# Fitting a minibinder to a Streptomyces Htaa domain

A tyrosine ends the target's chain, offering a broad aromatic face at the edge of a site built from strands, loops and a short helix. The target was an Htaa domain-containing protein from Streptomyces, and the binder was a helical miniprotein of 86 residues.

Target sequence: MDAPVRGAWLRAGISRDGGPLVETGHVVWLQSGTLYADSRGFAGRTSYDGDQVTFHHDVGTPGHDVGTLRSEGTRMIETGTNLDGSTFMEVWTPLSAGDGPDGSWSVAGTQTVRVGSHVVHVDAAGGAHFDLTGTMMADVDAAALNEDAYSAAVRGHLFASITGLGVDGY

Starting binder: SEEERVRAFIARARRNFDRLKRRNPLSVASFVAYALRRLLIEHGRLPDRVIDFLLERVREAEPSGELRDEVVAAVRARQPGYEPPR

The two are predicted to dock like this:
């Protein structure tokens, strides 16, 4: 594996210390170039040393994760060893992302990554995965020729969805 | 009144959750969890009924309960007196 894996990845499961493969949450990882965001609430840069990848937590939960990535058909298998000596294996399946411009936006304390119709945003509240559909996708695609307009459209739809849940009205 | 404000919020959020669940079924659980955490950061504290309502939407959208339990822990870290319903 000699380049960052561009894509939208849904975790199908995690196995710890050779145990069963289990999925109990909703984990989405988006990668655009060297920047990524994880819906668990961390985001940053990836760096490679051979097959070994480090996910730097530049935003959100402090730290870093070190793993080894290998392709298995359309799936991505991530394995590693935690500081306490325990081991893990995560299985990632591709989300349908379609063709389209990717993007990443970093401001102090936040990072937002888009791959196709998927957005993951990370800030002090944590992480959120957002699926651009319908007129939201059309608005974002119409803005893609201007980097500021593109960023504004993607972030605007993210925050409008939060507002749509009534957050601002409280 | 505060009671009117809470009731109005719940009515709006119910409708918008149902719409969001139809449009973005993959995303809705994480969205509601994020919205609740965002509200707590912005307001410092929320009425129990608002928290209960939003946590139930998380459980509805992610039935295993794991995301809901993570969010309960985050709520208690900021609002230690909060007790989730049984």
């Amino acid at each position: 594996m000699d380049a960052p894996v561009r894509g939208a990845w849904l975790r199908a499961g995690i196995s710890r210390d050779g145990g069963p493969l289990v999925e109990t949450g909703h984990v989405v990882w988006l990668q655009s170039g060297t920047l990524y965001a994880d819906s668990r609430g961390f985001a940053g840069r990836t760096s490679y040393d051979g097959d070994q990848v480090t996910f730097h937590h530049d935003v959100g939960t402090p730290g870093h994760d070190v793993g080894t990535l290998r392709s298995e058909g359309t799936r991505m298998i991530e394995t590693g060893t935690n500081l306490d000596g325990s081991t893990f294996m995560e299985v990632w399946t591709p989300l349908s992302a379609g063709d389209g411009p990717d993007g990443s936006w970093s401001v102090a304390g936040t990072q937002t990554v888009r791959v196709g119709s998927h957005v993951v945003h990370v800030d002090a509240a944590g992480g959120a995965h957002f699926d651009l559909t319908g007129t939201m996708m059309a608005d974002v695609d119409a803005a893609a020729l201007n980097e500021d307009a593109y960023s504004a459209a993607v972030r605007g739809h993210l925050f409008a969805s939060i507002t749509g849940l009534g957050v601002d009205g409280y | 009144s505060e009671e009117e404000r809470v009731r109005a919020f719940i009515a709006r959020a119910r409708r918008n959750f149902d719409r969001l669940k139809r449009r973005n079924p993959l995303s809705v659980a994480s969205f509601v969890a994020y919205a609740l955490r965002r509200l707590l950061i912005e307001h410092g504290r929320l009425p129990d009924r608002v928290i209960d309502f939003l946590l139930e939407r998380v459980r509805e959208a992610e039935p295993s309960g794991e995301l809901r339990d993570e969010v309960v822990a985050a709520v208690r870290a900021r609002q230690p007196g909060y007790e989730p319903p049984r």

All structures and binding changes here were computed from predicted interfaces, not measured. Each step made one or two swaps in the working design, the best binder up to that point, and was compared with it.

## 1. Positions 37 and 47

We begin with R to A at position 37 and P to V at position 47. The binder's R37, in helix 2, hydrogen-bonded to the backbone of target A125, while its loop residue P47 rested on target Y170. The pair hurt predicted binding badly and was dropped. The model could no longer place the binder reliably, and either swap could have been responsible.

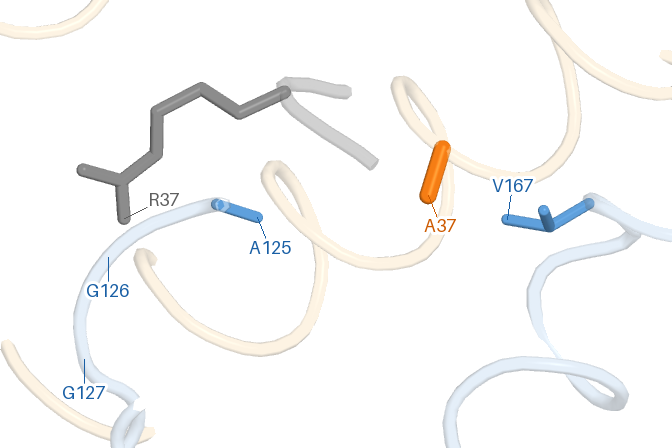
R to A at position 37, overlaid on the earlier pose, with the old side chain gray, the new one orange and target A125, G126, G127 and V167 blue. Here and below, any dashes link polar atoms that lie close in one sampled model; the text follows the consensus of the predictions, so the two can differ.

## 2. Positions 17 and 27

Next came F to R at position 17 and S to N at position 27. Binder F17 had no stable target contact, whereas S27 touched target F130 and hydrogen-bonded to the D131 backbone. With both in place, predicted binding fell, and neither was kept. No dependable pose emerged. Asparagine may have crowded the target strand, or arginine may have unsettled helix 1.

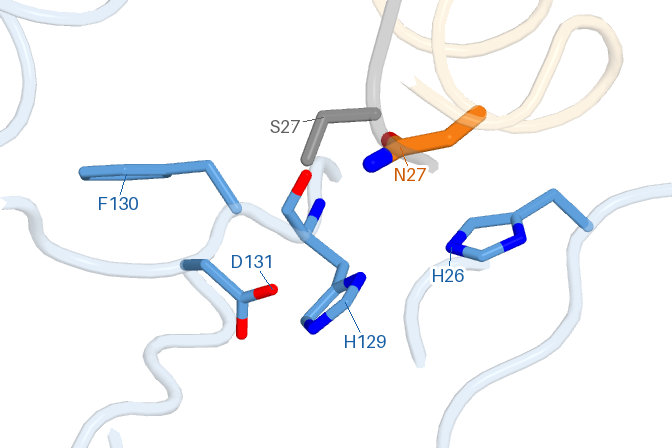
S to N at position 27, with target H26, H129, F130 and D131.

## 3. Position 38

The swap was R to F at position 38, in helix 2, where arginine formed a salt bridge with target D123 and touched A125. The computed call was better, and this became the working design. Phenylalanine kept A125 and reached target F159. Covering nonpolar surface apparently outweighed losing the salt bridge, along with hydrogen bonds elsewhere to target H26 and T24.

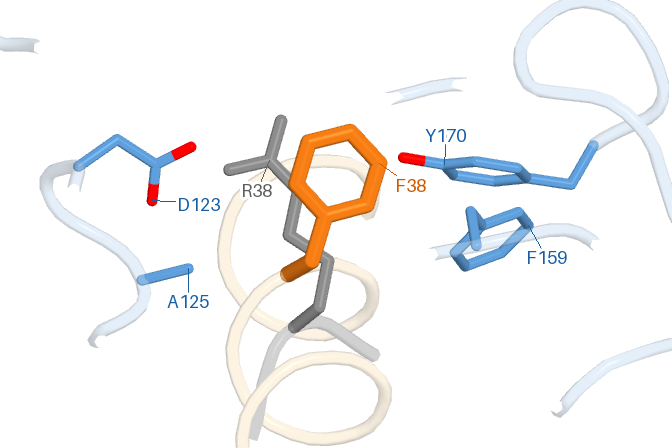
R to F at position 38, with target D123, A125, F159 and Y170.

## 4. Positions 26 and 41

This step paired L to E at position 26 with I to V at position 41. Binder L26 nestled among target L10, H26 and H129, and I41 touched A125. The variant was predicted to bind far less avidly and was discarded. Its placement was uncertain. Putting a charge into a partly oily patch was a plausible cost, though the shorter valine may have contributed.

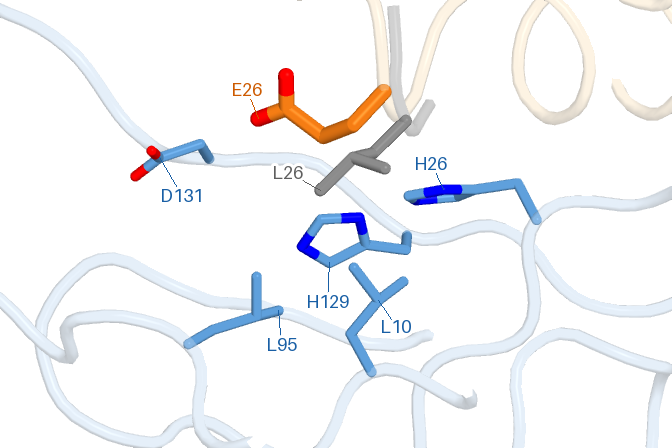
L to E at position 26, with target L10, H26, L95 and H129.

## 5. Positions 12 and 64

Here R to L at position 12 and S to T at position 64 were examined. Binder R12 grazed target G164 and L165, and S64 lay against T24. Modelled binding was diminished, so the working design stood. Leucine settled against L165, while threonine only brushed target E23 and T24. With contacts also gained elsewhere, the interface gave no clear explanation.

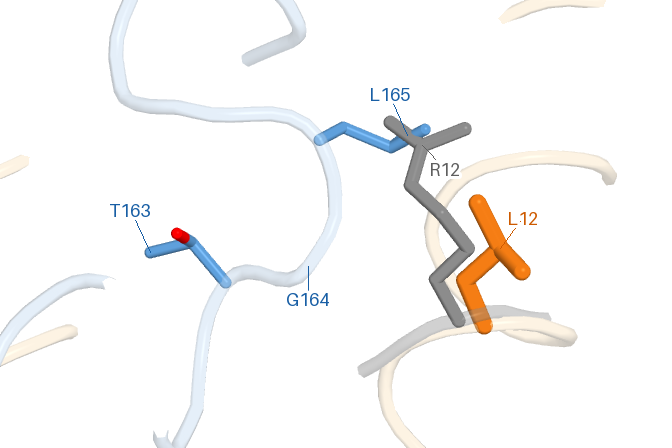
R to L at position 12, with target T163, G164 and L165.

## 6. Position 30

Consider S to L at position 30. This helix 2 serine touched target A128 and hydrogen-bonded to the H129 backbone. The swap hurt predicted binding severely and was rejected. The model found no convincing arrangement, probably because leucine lacks the hydroxyl and needs more room than this close approach to the strand allowed.

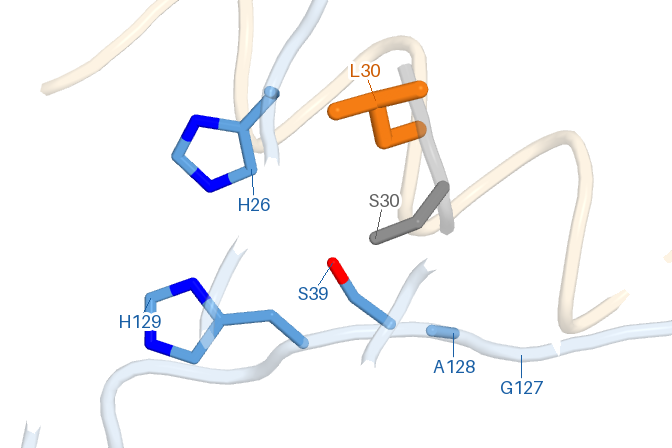
S to L at position 30, with target G127, A128 and H129.

## 7. Positions 16 and 17

Helix 1 received N to H at position 16 and F to M at position 17. Binder N16 leaned on target I162, and F17 had no regular partner on the target. With these in place, computed binding fell sharply, and both were dropped. The pose was left undefined. Histidine may have fitted poorly, or F17 may have supported the binder's own fold.

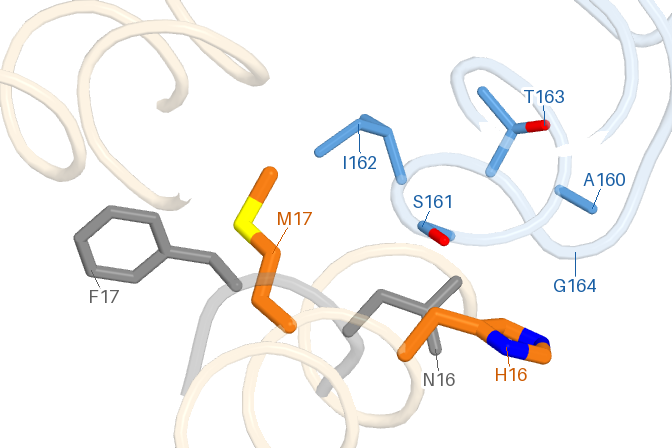
N to H at position 16 and F to M at position 17, with target S161, I162 and G164.

## 8. Position 26

L to R at position 26 replaced the leucine lying against target L10, H26 and H129. The predicted call was far worse, so leucine stayed. Again no trustworthy pose resulted. Together with step 4, this suggested that the patch tolerated neither sign of charge.

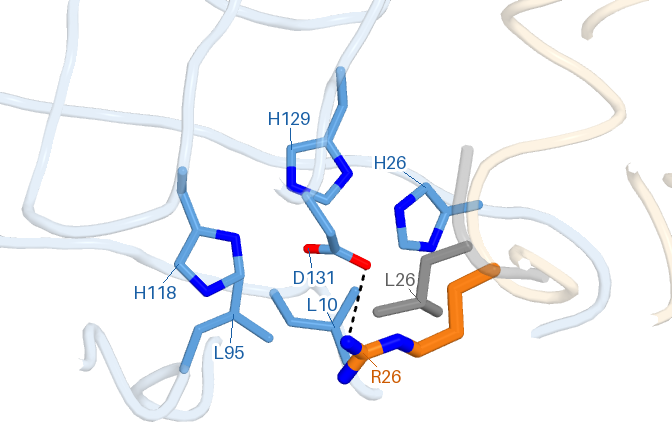
L to R at position 26, with target L10, H26, L95 and H129.

## 9. Position 64

S to D at position 64 altered the loop serine beside target T24. The binder was expected to bind less avidly, and the swap was not retained. Aspartate still touched T24, and binder E62 gained a hydrogen bond to the target H26 backbone, but binder S30 lost target A128. Like threonine earlier, a larger residue may have nudged the binder out of position.

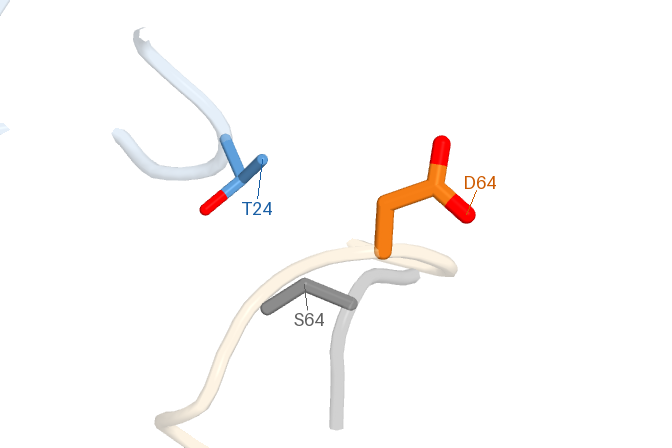
S to D at position 64, with target T24.

## 10. Positions 37 and 62

Here the swaps were R to H at position 37 and E to G at position 62. Binder R37 touched target A125, and E62 touched T24. Predicted binding was greatly diminished, and the pair was set aside. No reliable complex emerged. Histidine has less reach than arginine, and glycine can loosen a loop, but their effects could not be separated.

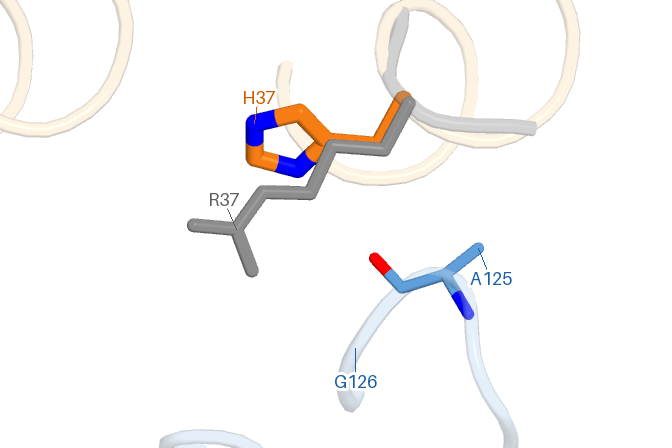
R to H at position 37, with target A125 and G126.

## 11. Positions 24 and 34

Take N to K at position 24 and Y to E at position 34. Binder N24 skimmed target F130 and D131, while Y34 hydrogen-bonded to D123 and covered A125, G126 and A128. The pair badly hurt predicted binding and was dropped. The model could not settle on a pose. Trading the ring for a negative charge beside D123 was the likelier cause, though it was not tested alone.

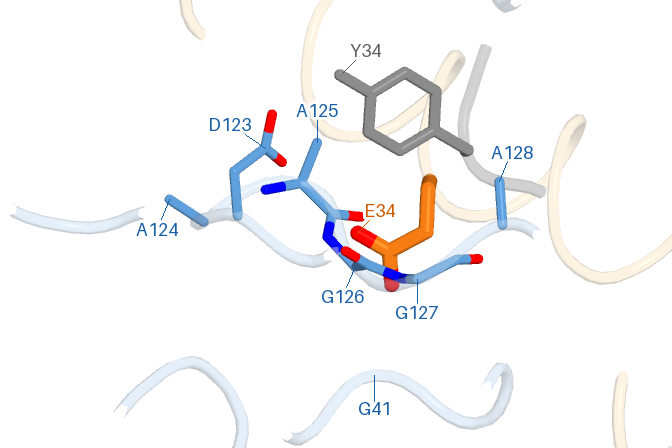
Y to E at position 34, overlaid on the earlier pose, with target D123, A125, G126 and A128.

## 12. Positions 16 and 26

This step combined N to I at position 16, which touched target I162, with L to F at position 26, which touched target L10, H26 and H129. With both in place, modelled binding fell steeply, and neither was kept. Isoleucine shifted to target G164 and L165, and phenylalanine reached V28 and L95. However, binder S27 lost its hydrogen bond to the H129 backbone, and binder S30 and F31 lost target A128, suggesting that helix 2 had been displaced.

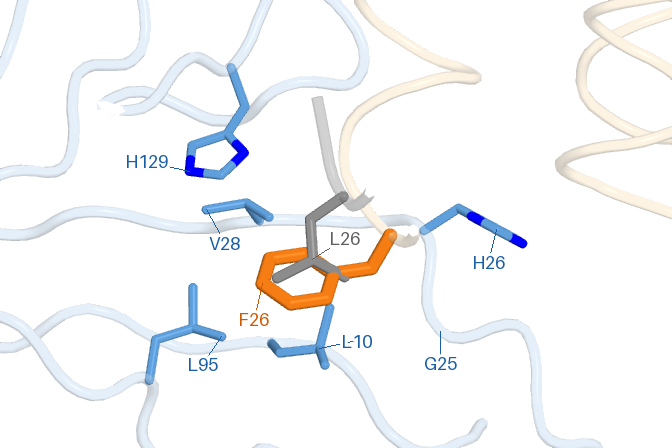
L to F at position 26, with target L10, H26, V28, L95 and H129.

## 13. Position 26

L to W at position 26 put a still larger ring where leucine met target L10, H26 and H129. The computed call was worse, so leucine remained. Tryptophan added target V28, L95 and H118 but gave up L10. As in step 12, the bond from binder S27 to H129 and the contact from S30 to A128 disappeared. Extra bulk seemed to disturb the neighboring fit along the strand.

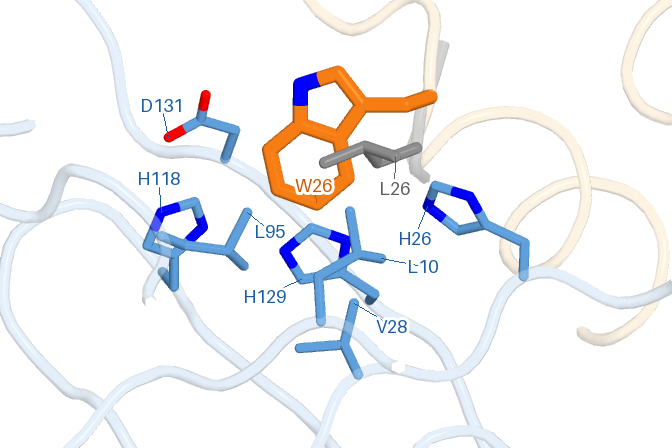
L to W at position 26, with target H26, V28, L95, H118 and H129.

## 14. Position 9

F to A at position 9 removed a helix 1 ring that only grazed target L165. The binder was predicted to bind much less avidly, and phenylalanine was retained. The variant had no well-defined pose. So slight a contact did not explain this; the ring may have braced the binder's helices.

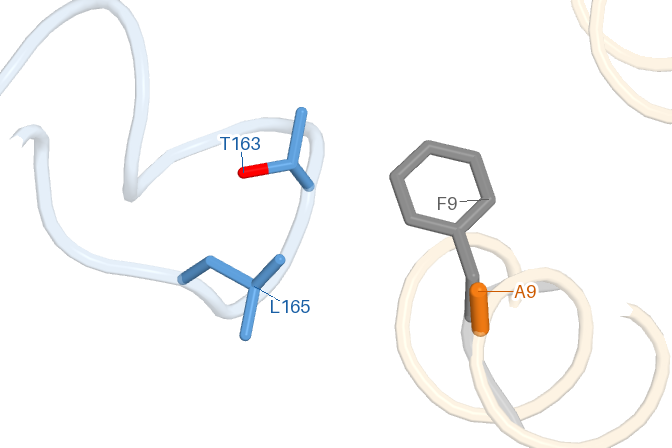
F to A at position 9, overlaid on the earlier pose, with target T163 and L165.

## 15. Position 31

Here F to Q at position 31 was examined. This helix 2 ring lay against target A128, H129, F130, L158 and S161. Predicted binding was greatly enhanced, giving a new working design. Glutamine kept L158 and hydrogen-bonded to both S161 and the H129 backbone, while binder R12 gained a bond to the target T163 backbone. The amide probably satisfied polar groups that the ring had merely covered.

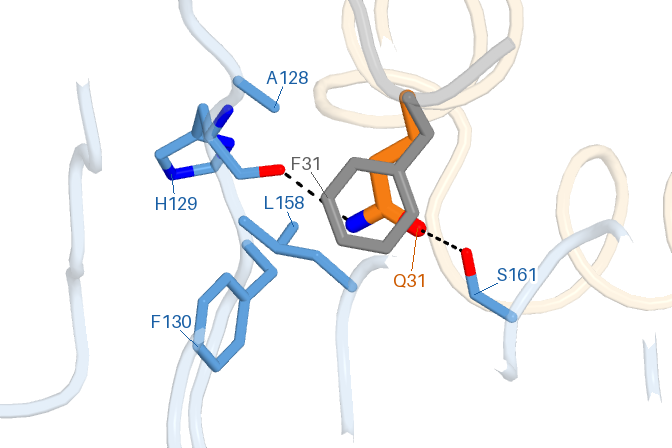
F to Q at position 31, with target A128, H129, F130, L158 and S161.

## 16. Positions 9 and 39

Consider F to Y at position 9 and L to M at position 39. In the working design both binder residues touched target Y170, and L39 also touched F159. The pair helped predicted binding and was carried forward. Tyrosine hydrogen-bonded to the target L165 backbone, and both new side chains met G166 and Y170. Binder N16 moved from target I162 to G164, and R12 lost its bond to T163. The added hydroxyl or methionine's flexibility could each have improved the fit.

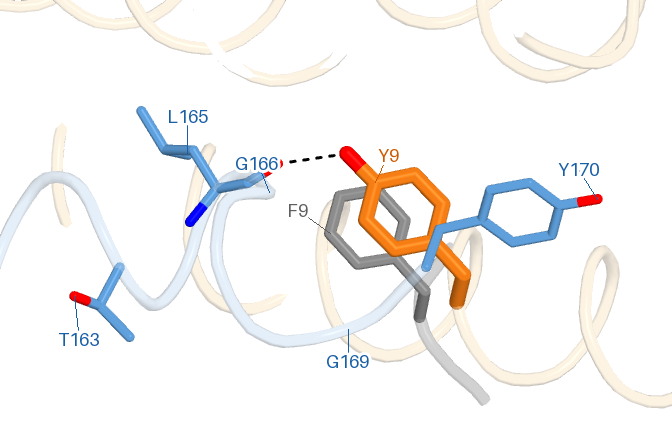
F to Y at position 9, with target L165, G166 and Y170.

## What the target wants

The best design carried Y9, Q31, F38 and M39, and was predicted to bind far better than the start, with a confidently modelled interface.

Final binder: SEEERVRAYIARARRNFDRLKRRNPLSVASQVAYALRFMLIEHGRLPDRVIDFLLERVREAEPSGELRDEVVAAVRARQPGYEPPR

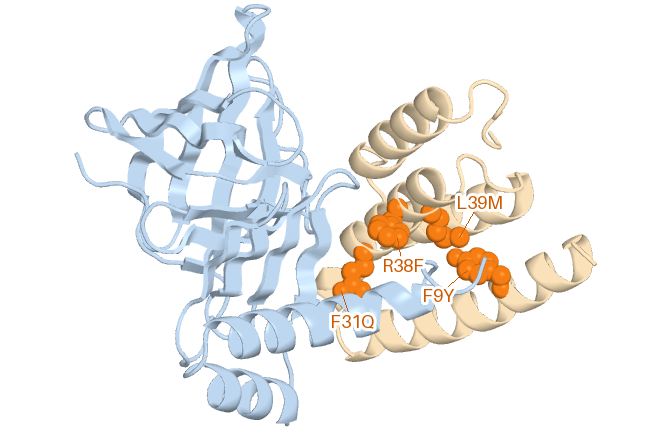
The final complex, with the target pale blue, the binder pale orange and the changed side chains as orange spheres.

The predictions favor a helix 2 that sits close to the target's H129 backbone, held by small polar S27 and S30 and by the amide of Q31, which also reaches target S161. Beside these, binder position 26 suits a medium nonpolar residue such as leucine. Binder Y34 and F38 supply rings around target A125, with the Y34 hydroxyl meeting D123. Target Y170 is covered by binder Y9, M39, H43, L46 and P47, and position 9 appears to need a ring.

The models disfavor charge or a large ring at binder position 26, leucine at 30, aspartate at 64 and alanine at 9. More tentatively, since they changed only in paired swaps, binder N16, F17, S27, Y34 and R37 seem best preserved. Satisfying the target's backbone groups appeared to matter more than simply touching more of its surface.